# Design review: a minibinder against a Streptomycetaceae Nudix hydrolase domain-containing protein

The target was a Nudix hydrolase domain-containing protein from Streptomycetaceae.

Target sequence: MSDDIQDHGPVRDASVVVARDADGLVAVLSADFPRHGGEYLFLPGGRREAGETAEGCARRELREEAGVMAETWRSLGSYAMTLGSTARVHLFEARRLTVGPQELTPTEQDFKLLWWSMGDAIDAVGQGRFLLPAGPLALLLADRGPGASPSRTCDDGED

Starting binder sequence: GKYSKKIIKATIKVVRQAMASSPEELQTVIVDFEDVTATLTVKGQVLTIRLVDEKGKFDYYKYFVEGDGTVKLNYSVAGERIIATVNALDN

This is the structural model for those sequences.
Amino acid sequence: MSDDIQDHGPVRDASVVVARDADGLVAVLSADFPRHGGEYLFLPGGRREAGETAEGCARRELREEAGVMAETWRSLGSYAMTLGSTARVHLFEARRLTVGPQELTPTEQDFKLLWWSMGDAIDAVGQGRFLLPAGPLALLLADRGPGASPSRTCDDGED
Amino acid sequence: GKYSKKIIKATIKVVRQAMASSPEELQTVIVDFEDVTATLTVKGQVLTIRLVDEKGKFDYYKYFVEGDGTVKLNYSVAGERIIATVNALDN
Repeated sequence: MSDDIQDHGPVRDASVVVARDADGLVAVLSADFPRHGGEYLFLPGGRREAGETAEGCARRELREEAGVMAETWRSLGSYAMTLGSTARVHLFEARRLTVGPQELTPTEQDFKLLWWSMGDAIDAVGQGRFLLPAGPLALLLADRGPGASPSRTCDDGED
Repeated sequence: GKYSKKIIKATIKVVRQAMASSPEELQTVIVDFEDVTATLTVKGQVLTIRLVDEKGKFDYYKYFVEGDGTVKLNYSVAGERIIATVNALDN
């Protein structure tokens, strides 16, 4: 059944979220992916459902997979998934978190939820431990965002 | 296994302590294993589990504590997977 299907049909957008608690810890998921040869990390996220906005999708996936709701949301941008697809992945940072129950689907029951420092998460990116590229990109963008480093001093949003 | 029995007992203990105290009060139970220390803390309805090994590496987990004292655990301690539904009031 493996086919080399060209990614040229309609594919739904996806969202991925870096959720950071008050201590700066990031919600990271881990699971076994036999097709990819083992256990990998990923961020909460998934495909957009009918009638959702990109942020709505991110909010739903964070709540379902991590049991987390957030009051503060910021876009980190969006990116094409492949050159041959119009679908985009939308990246978010979420803060001011509230922890509630997870709502994992039957296929997600083995998902393990970790809370790591941003530094540990970035180290794991460098070690090749993340399965998908959107998570690493979101982590790196969130780490260099408006409160992370003074190396860029553009603070125009205060006006 | 080696870790799960003590972790589950500690979870029951810290959740019971939290249910018997004000929601703003922090309740803590520490479990020392030979190779890892588990610190279980409840404030309000959030159970936090911090695991620290002998090298100082730590993992951090957060779980929702339902109003009836139920917690669904799914994490690992030193390679042992702990998947359990714990009910602190159902004894």

All structures and binding effects described here were computed, not measured.

## Candidate 1: F64M

With F64M in place, the binder was predicted to underperform the template, meaning the best design so far, here the starting sequence. The mutation replaced an aromatic ring on binder strand 4 with a flexible thioether. Neither version could be placed reliably on the target, so contacts could not explain the loss.

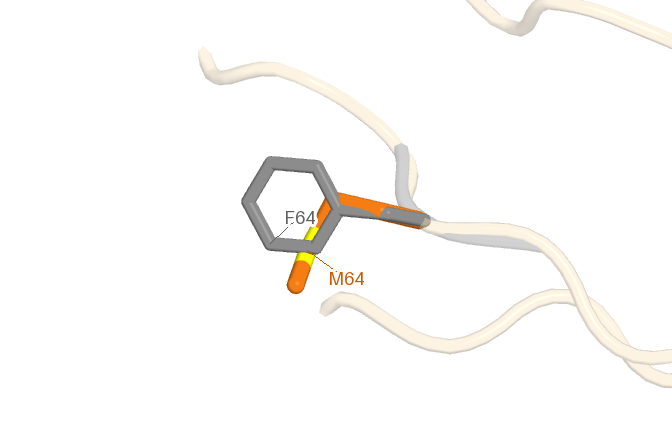
F64M, with the old binder laid onto the new pose, the old side chain gray and the new one orange; target residues, blue in close-ups, are too distant to appear here. Throughout, dashed lines are the polar contacts of just the one model drawn; the discussion ignores those that don't recur across predictions.

## Candidate 2: F64I and N74W

Two changes were made to the binder, F64I and N74W, and the predicted outcome for binding was a decline. Strand 4 lost a ring, while strand 5 exchanged a small amide for a bulky indole. The binding mode remained uncertain, and neither mutation could be blamed individually.

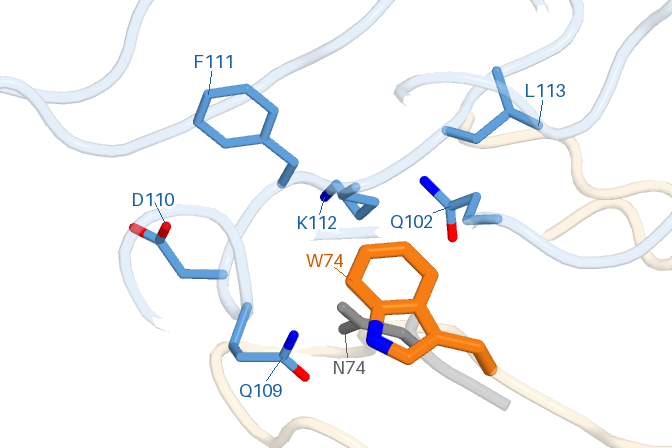
N74W, with target Gln102 and the stretch from Gln109 to Leu113.

## Candidate 3: D59I and K62L

Relative to the template, modelled binding deteriorated with D59I and K62L. Both replaced charged residues on binder strand 4 with hydrophobic ones. The added nonpolar surface produced no dependable pose, leaving the cause unresolved.

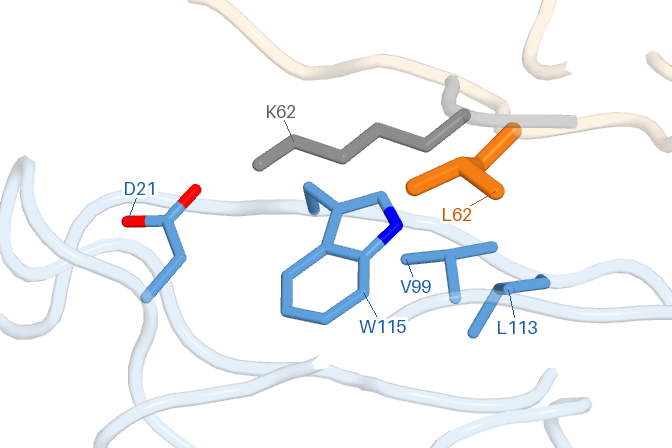
K62L, with target Asp21, Val99, Leu113 and Trp115.

## Candidate 4: K62I and F64M

As for K62I with F64M, the binder ended up binding worse in the prediction. Strand 4 gave up a positive charge and an aromatic ring, but there was again no trustworthy interface to interpret.

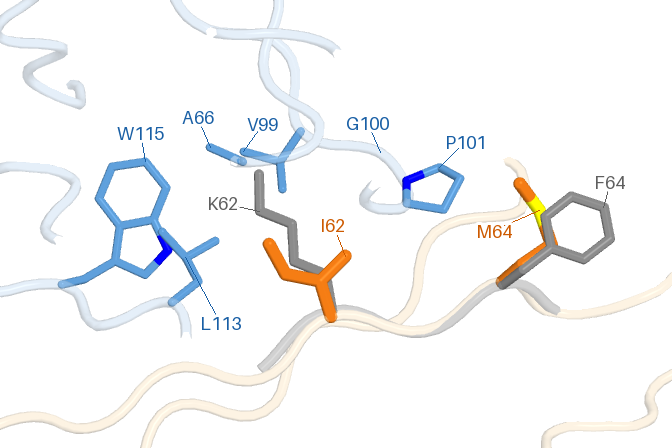
K62I and F64M, with the old binder laid onto the new pose, among target residues including Val99, Gly100, Pro101 and Trp115.

## Candidate 5: N74Y

N74Y lowered the binder's predicted affinity. It put a large phenol in place of the amide on strand 5. With the docking unsettled before and after, no particular contact could be held responsible.

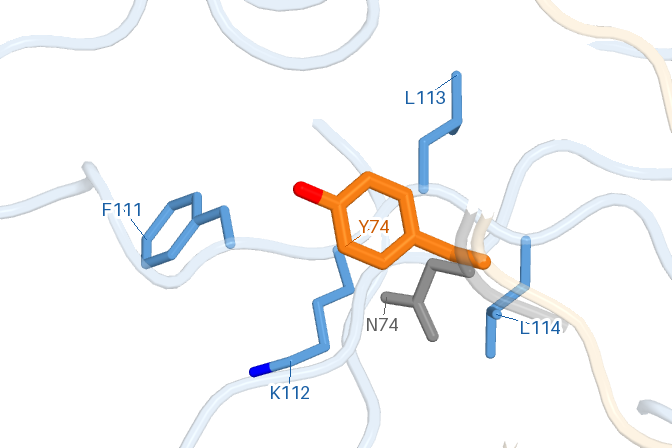
N74Y, with the old binder laid onto the new pose, beside target Phe111, Lys112, Leu113 and Leu114.

## Candidate 6: F64V and R81N

Modelling F64V with R81N suggested poorer binding to the target. The pair shrank a side chain on binder strand 4 and removed a positive charge from strand 6, without yielding a credible pose to explain the result. The starting sequence remained the template.

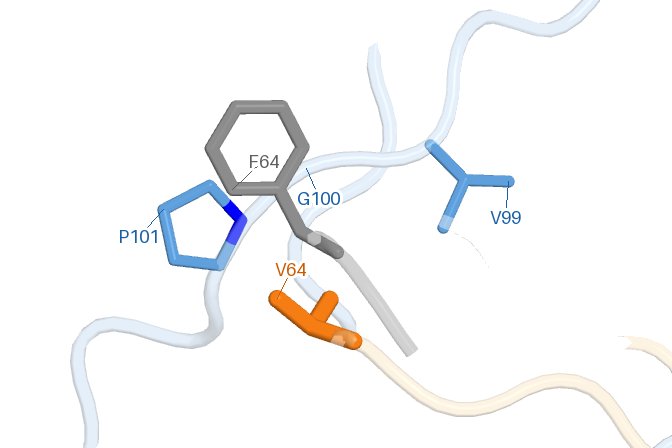
F64V, with target Val99, Gly100 and Pro101.

## Candidate 7: Y60V and R81D

With Y60V and R81D in place, the binder was predicted to outperform the template by a wide margin, and it took up a well-defined pose. On strand 4, binder Val60 packed against target Leu25 and Trp115 and formed a backbone-to-backbone hydrogen bond with that tryptophan. On strand 6, binder Asp81 made a salt bridge with target Lys112.

Valine is compact and favors strands, so it may have let the backbones pair where tyrosine could not. The charge reversal may also have relieved repulsion from the target lysine. Their contributions could not be separated, and both entered the new template.

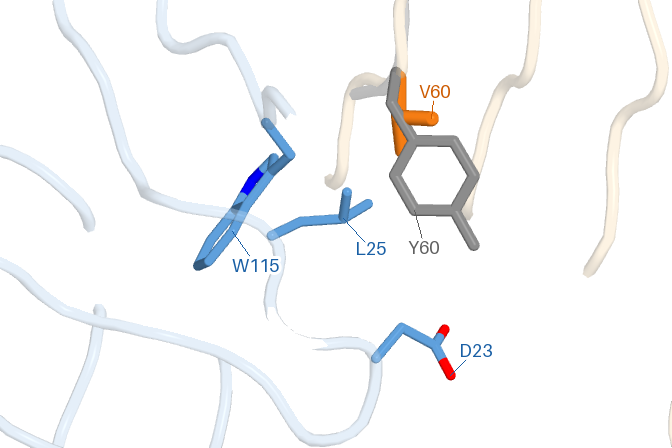
Y60V, with target Asp23, Leu25 and Trp115.

## Candidate 8: Q27K and V60I

The binder received Q27K and V60I, and the computed outcome was a decline in binding. Binder position 27, on strand 1, made no lasting target contact as either residue. Binder Ile60 kept valine's packing against target Leu25 and Trp115, along with the backbone hydrogen bond. The contacts therefore did not explain the loss, and neither mutation was kept.

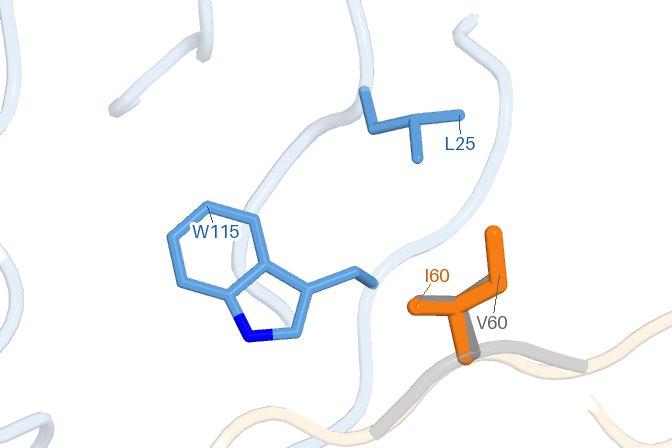
V60I, with target Leu25 and Trp115.

## Candidate 9: Y75M

Relative to the template, predicted binding improved with Y75M. On binder strand 5, tyrosine and methionine alike only grazed target Lys112. The difference appeared elsewhere, as binder Asp59 gained packing against target Leu114. The slimmer, more flexible methionine may have helped the neighboring strand settle against the target. Y75M was carried forward into the template.

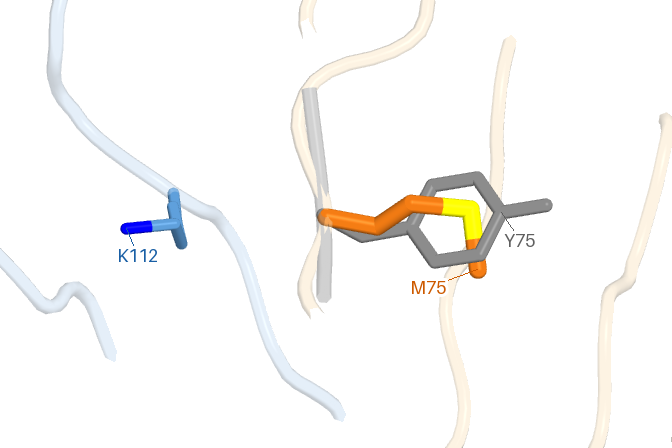
Y75M, with target Lys112.

## Candidate 10: K62M and S76W

As for K62M with S76W, the binder ended up with far worse predicted binding and lost its defined pose. In the template, binder Lys62 had formed a salt bridge with target Asp21 and rested against target Trp115, while binder Ser76, on strand 5, had only brushed target Lys112.

Methionine could not supply that salt bridge, and tryptophan may have been too bulky for serine's place. Either or both could have caused the loss, and both were discarded.

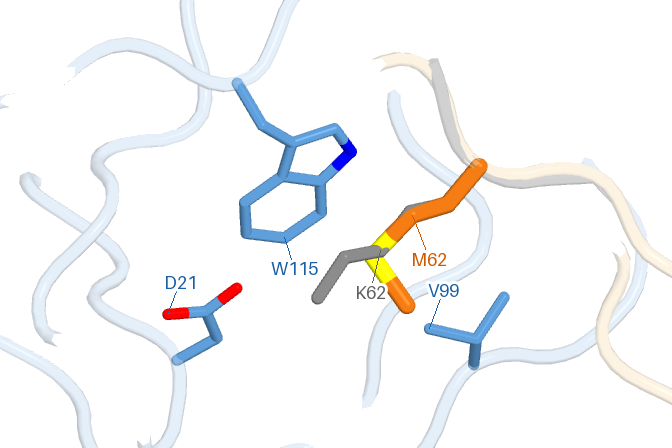
K62M, with the variant laid onto the earlier design's pose, beside target Asp21, Val99 and Trp115.

## Candidate 11: F64S

F64S reduced the binder's expected affinity. Binder Phe64 had lain against the target loop at Gly100 and Pro101, and serine still touched both. A small polar side chain probably covered that surface less well than a ring, which can lie flat against proline and exposed backbone. The template kept phenylalanine.

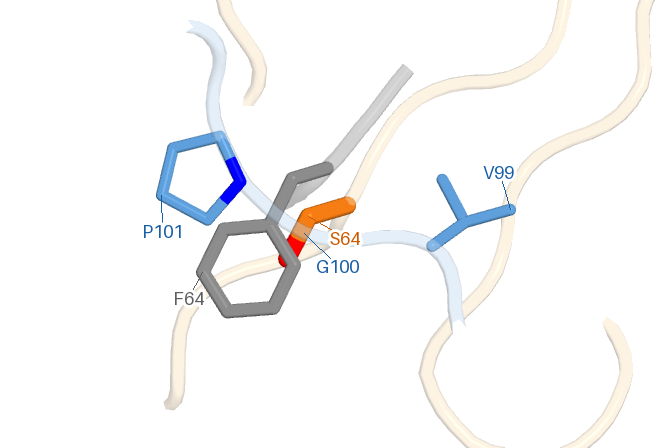
F64S, with target Val99, Gly100 and Pro101.

## Candidate 12: N74L

Modelling N74L suggested weaker binding to the target. Binder Asn74 had hydrogen-bonded to the backbone of target Asp110 and Phe111 and packed against target Lys112. Leucine touched all three, but its side chain could make no hydrogen bonds. The extra packing apparently did not compensate for depriving the loop backbone of a polar partner, and asparagine stayed.

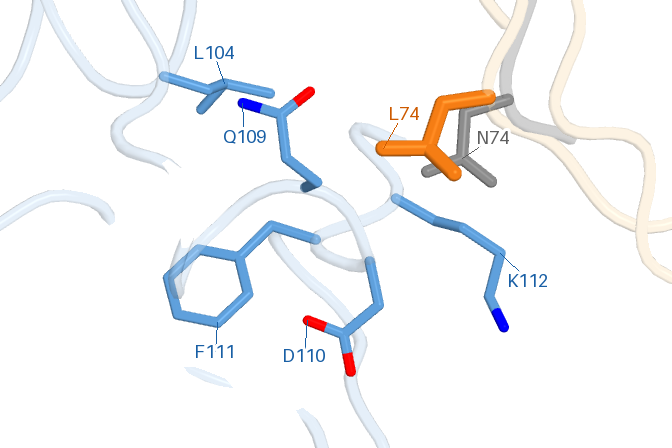
N74L, with target Leu104, Gln109, Asp110, Phe111 and Lys112.

## Candidate 13: F64Y

With F64Y in place, the binder roughly matched the template in predicted binding. Binder Tyr64 sat against target Gly100 and Pro101 as phenylalanine had. Alongside the serine result, this suggested that the ring mattered and the added hydroxyl made little difference. The template was unchanged.

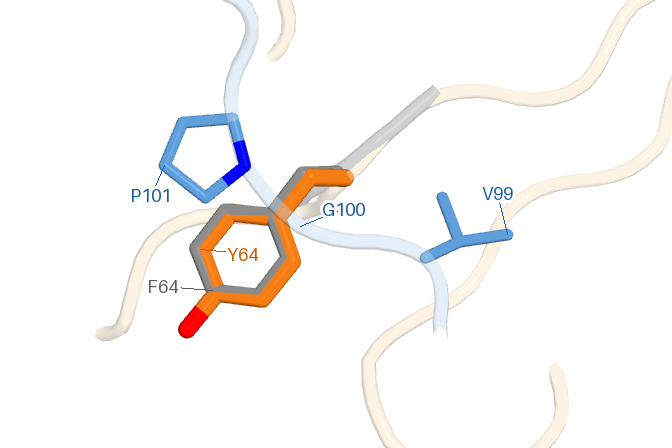
F64Y, with target Val99, Gly100 and Pro101.

## Candidate 14: D81N

One change was made to the binder, D81N, and computed binding was essentially unchanged. The salt bridge to target Lys112 became a hydrogen bond from binder Asn81. A neutral acceptor thus seemed to serve about as well as a negative charge. The template retained Asp81.

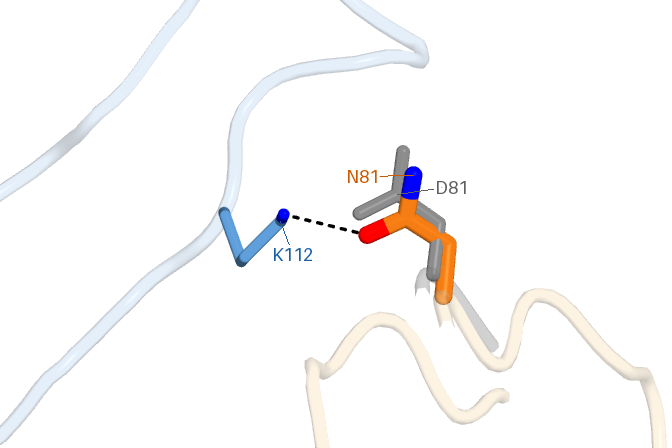
D81N, with target Lys112.

## Candidate 15: V60I

Relative to the template, predicted binding deteriorated with V60I alone. Binder Ile60 kept its backbone hydrogen bond and packing with target Trp115, but both it and binder Phe58 lost contact with target Leu25. Meanwhile, binder Tyr61 gained packing against target Leu113, and binder Ser76 against target Lys112.

The earlier candidate carrying V60I had also fared worse while still touching target Leu25, so that lost contact may not be the whole explanation. More plausibly, the extra carbon fitted poorly where the strands met. Valine was retained.

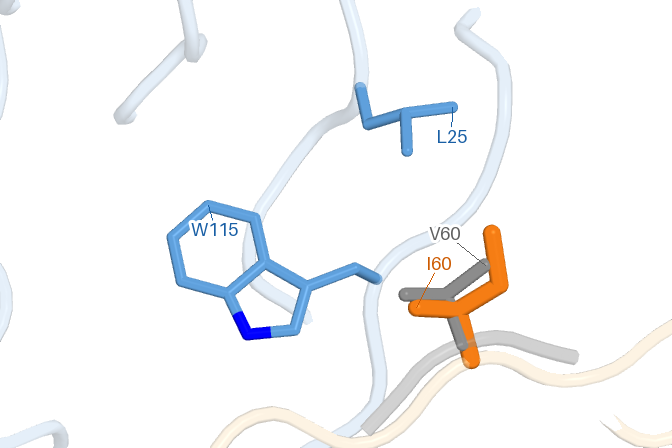
V60I as a single mutation, with target Leu25 and Trp115.

## The resulting design: Y60V, Y75M and R81D

The best design was candidate 9, which carried Y60V, Y75M and R81D. It had a confidently modelled interface and was predicted to bind far better than the starting binder.

Final binder sequence: GKYSKKIIKATIKVVRQAMASSPEELQTVIVDFEDVTATLTVKGQVLTIRLVDEKGKFDVYKYFVEGDGTVKLNMSVAGEDIIATVNALDN

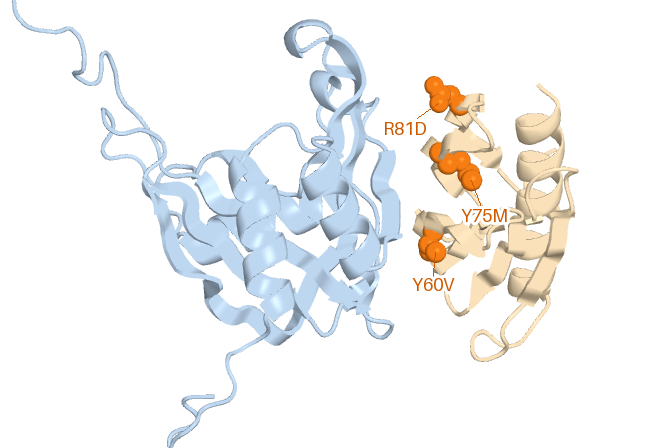
The whole final complex, with the target pale blue, the binder pale orange and the side chains that differ from the start as orange spheres.

## What this target wants from a binder

The predictions favored an interface built on binder strand 4, paired through its backbone with target Trp115. At binder position 60 they preferred compact valine, set against target Leu25 and Trp115. Nearby, binder Phe58 covered target Leu25, binder Asp59 and Tyr61 packed against target Leu114, and the aspartate also hydrogen-bonded to target Trp116. From strand 3, binder Val46 reached target Val99.

Around that core, the predictions favored an aromatic ring at binder position 64 for target Gly100 and Pro101, asparagine at binder position 74 for the backbone of target Asp110 and Phe111, and aspartate or asparagine at binder position 81 for target Lys112. Methionine was preferred to tyrosine at binder position 75, probably for an indirect reason. Binder Lys62 appeared worth keeping opposite target Asp21, although it was never mutated alone.

The predictions argued against enlarging binder Val60, removing the ring from binder Phe64, or trading the polar interactions of binder Lys62 and Asn74 for hydrophobic bulk.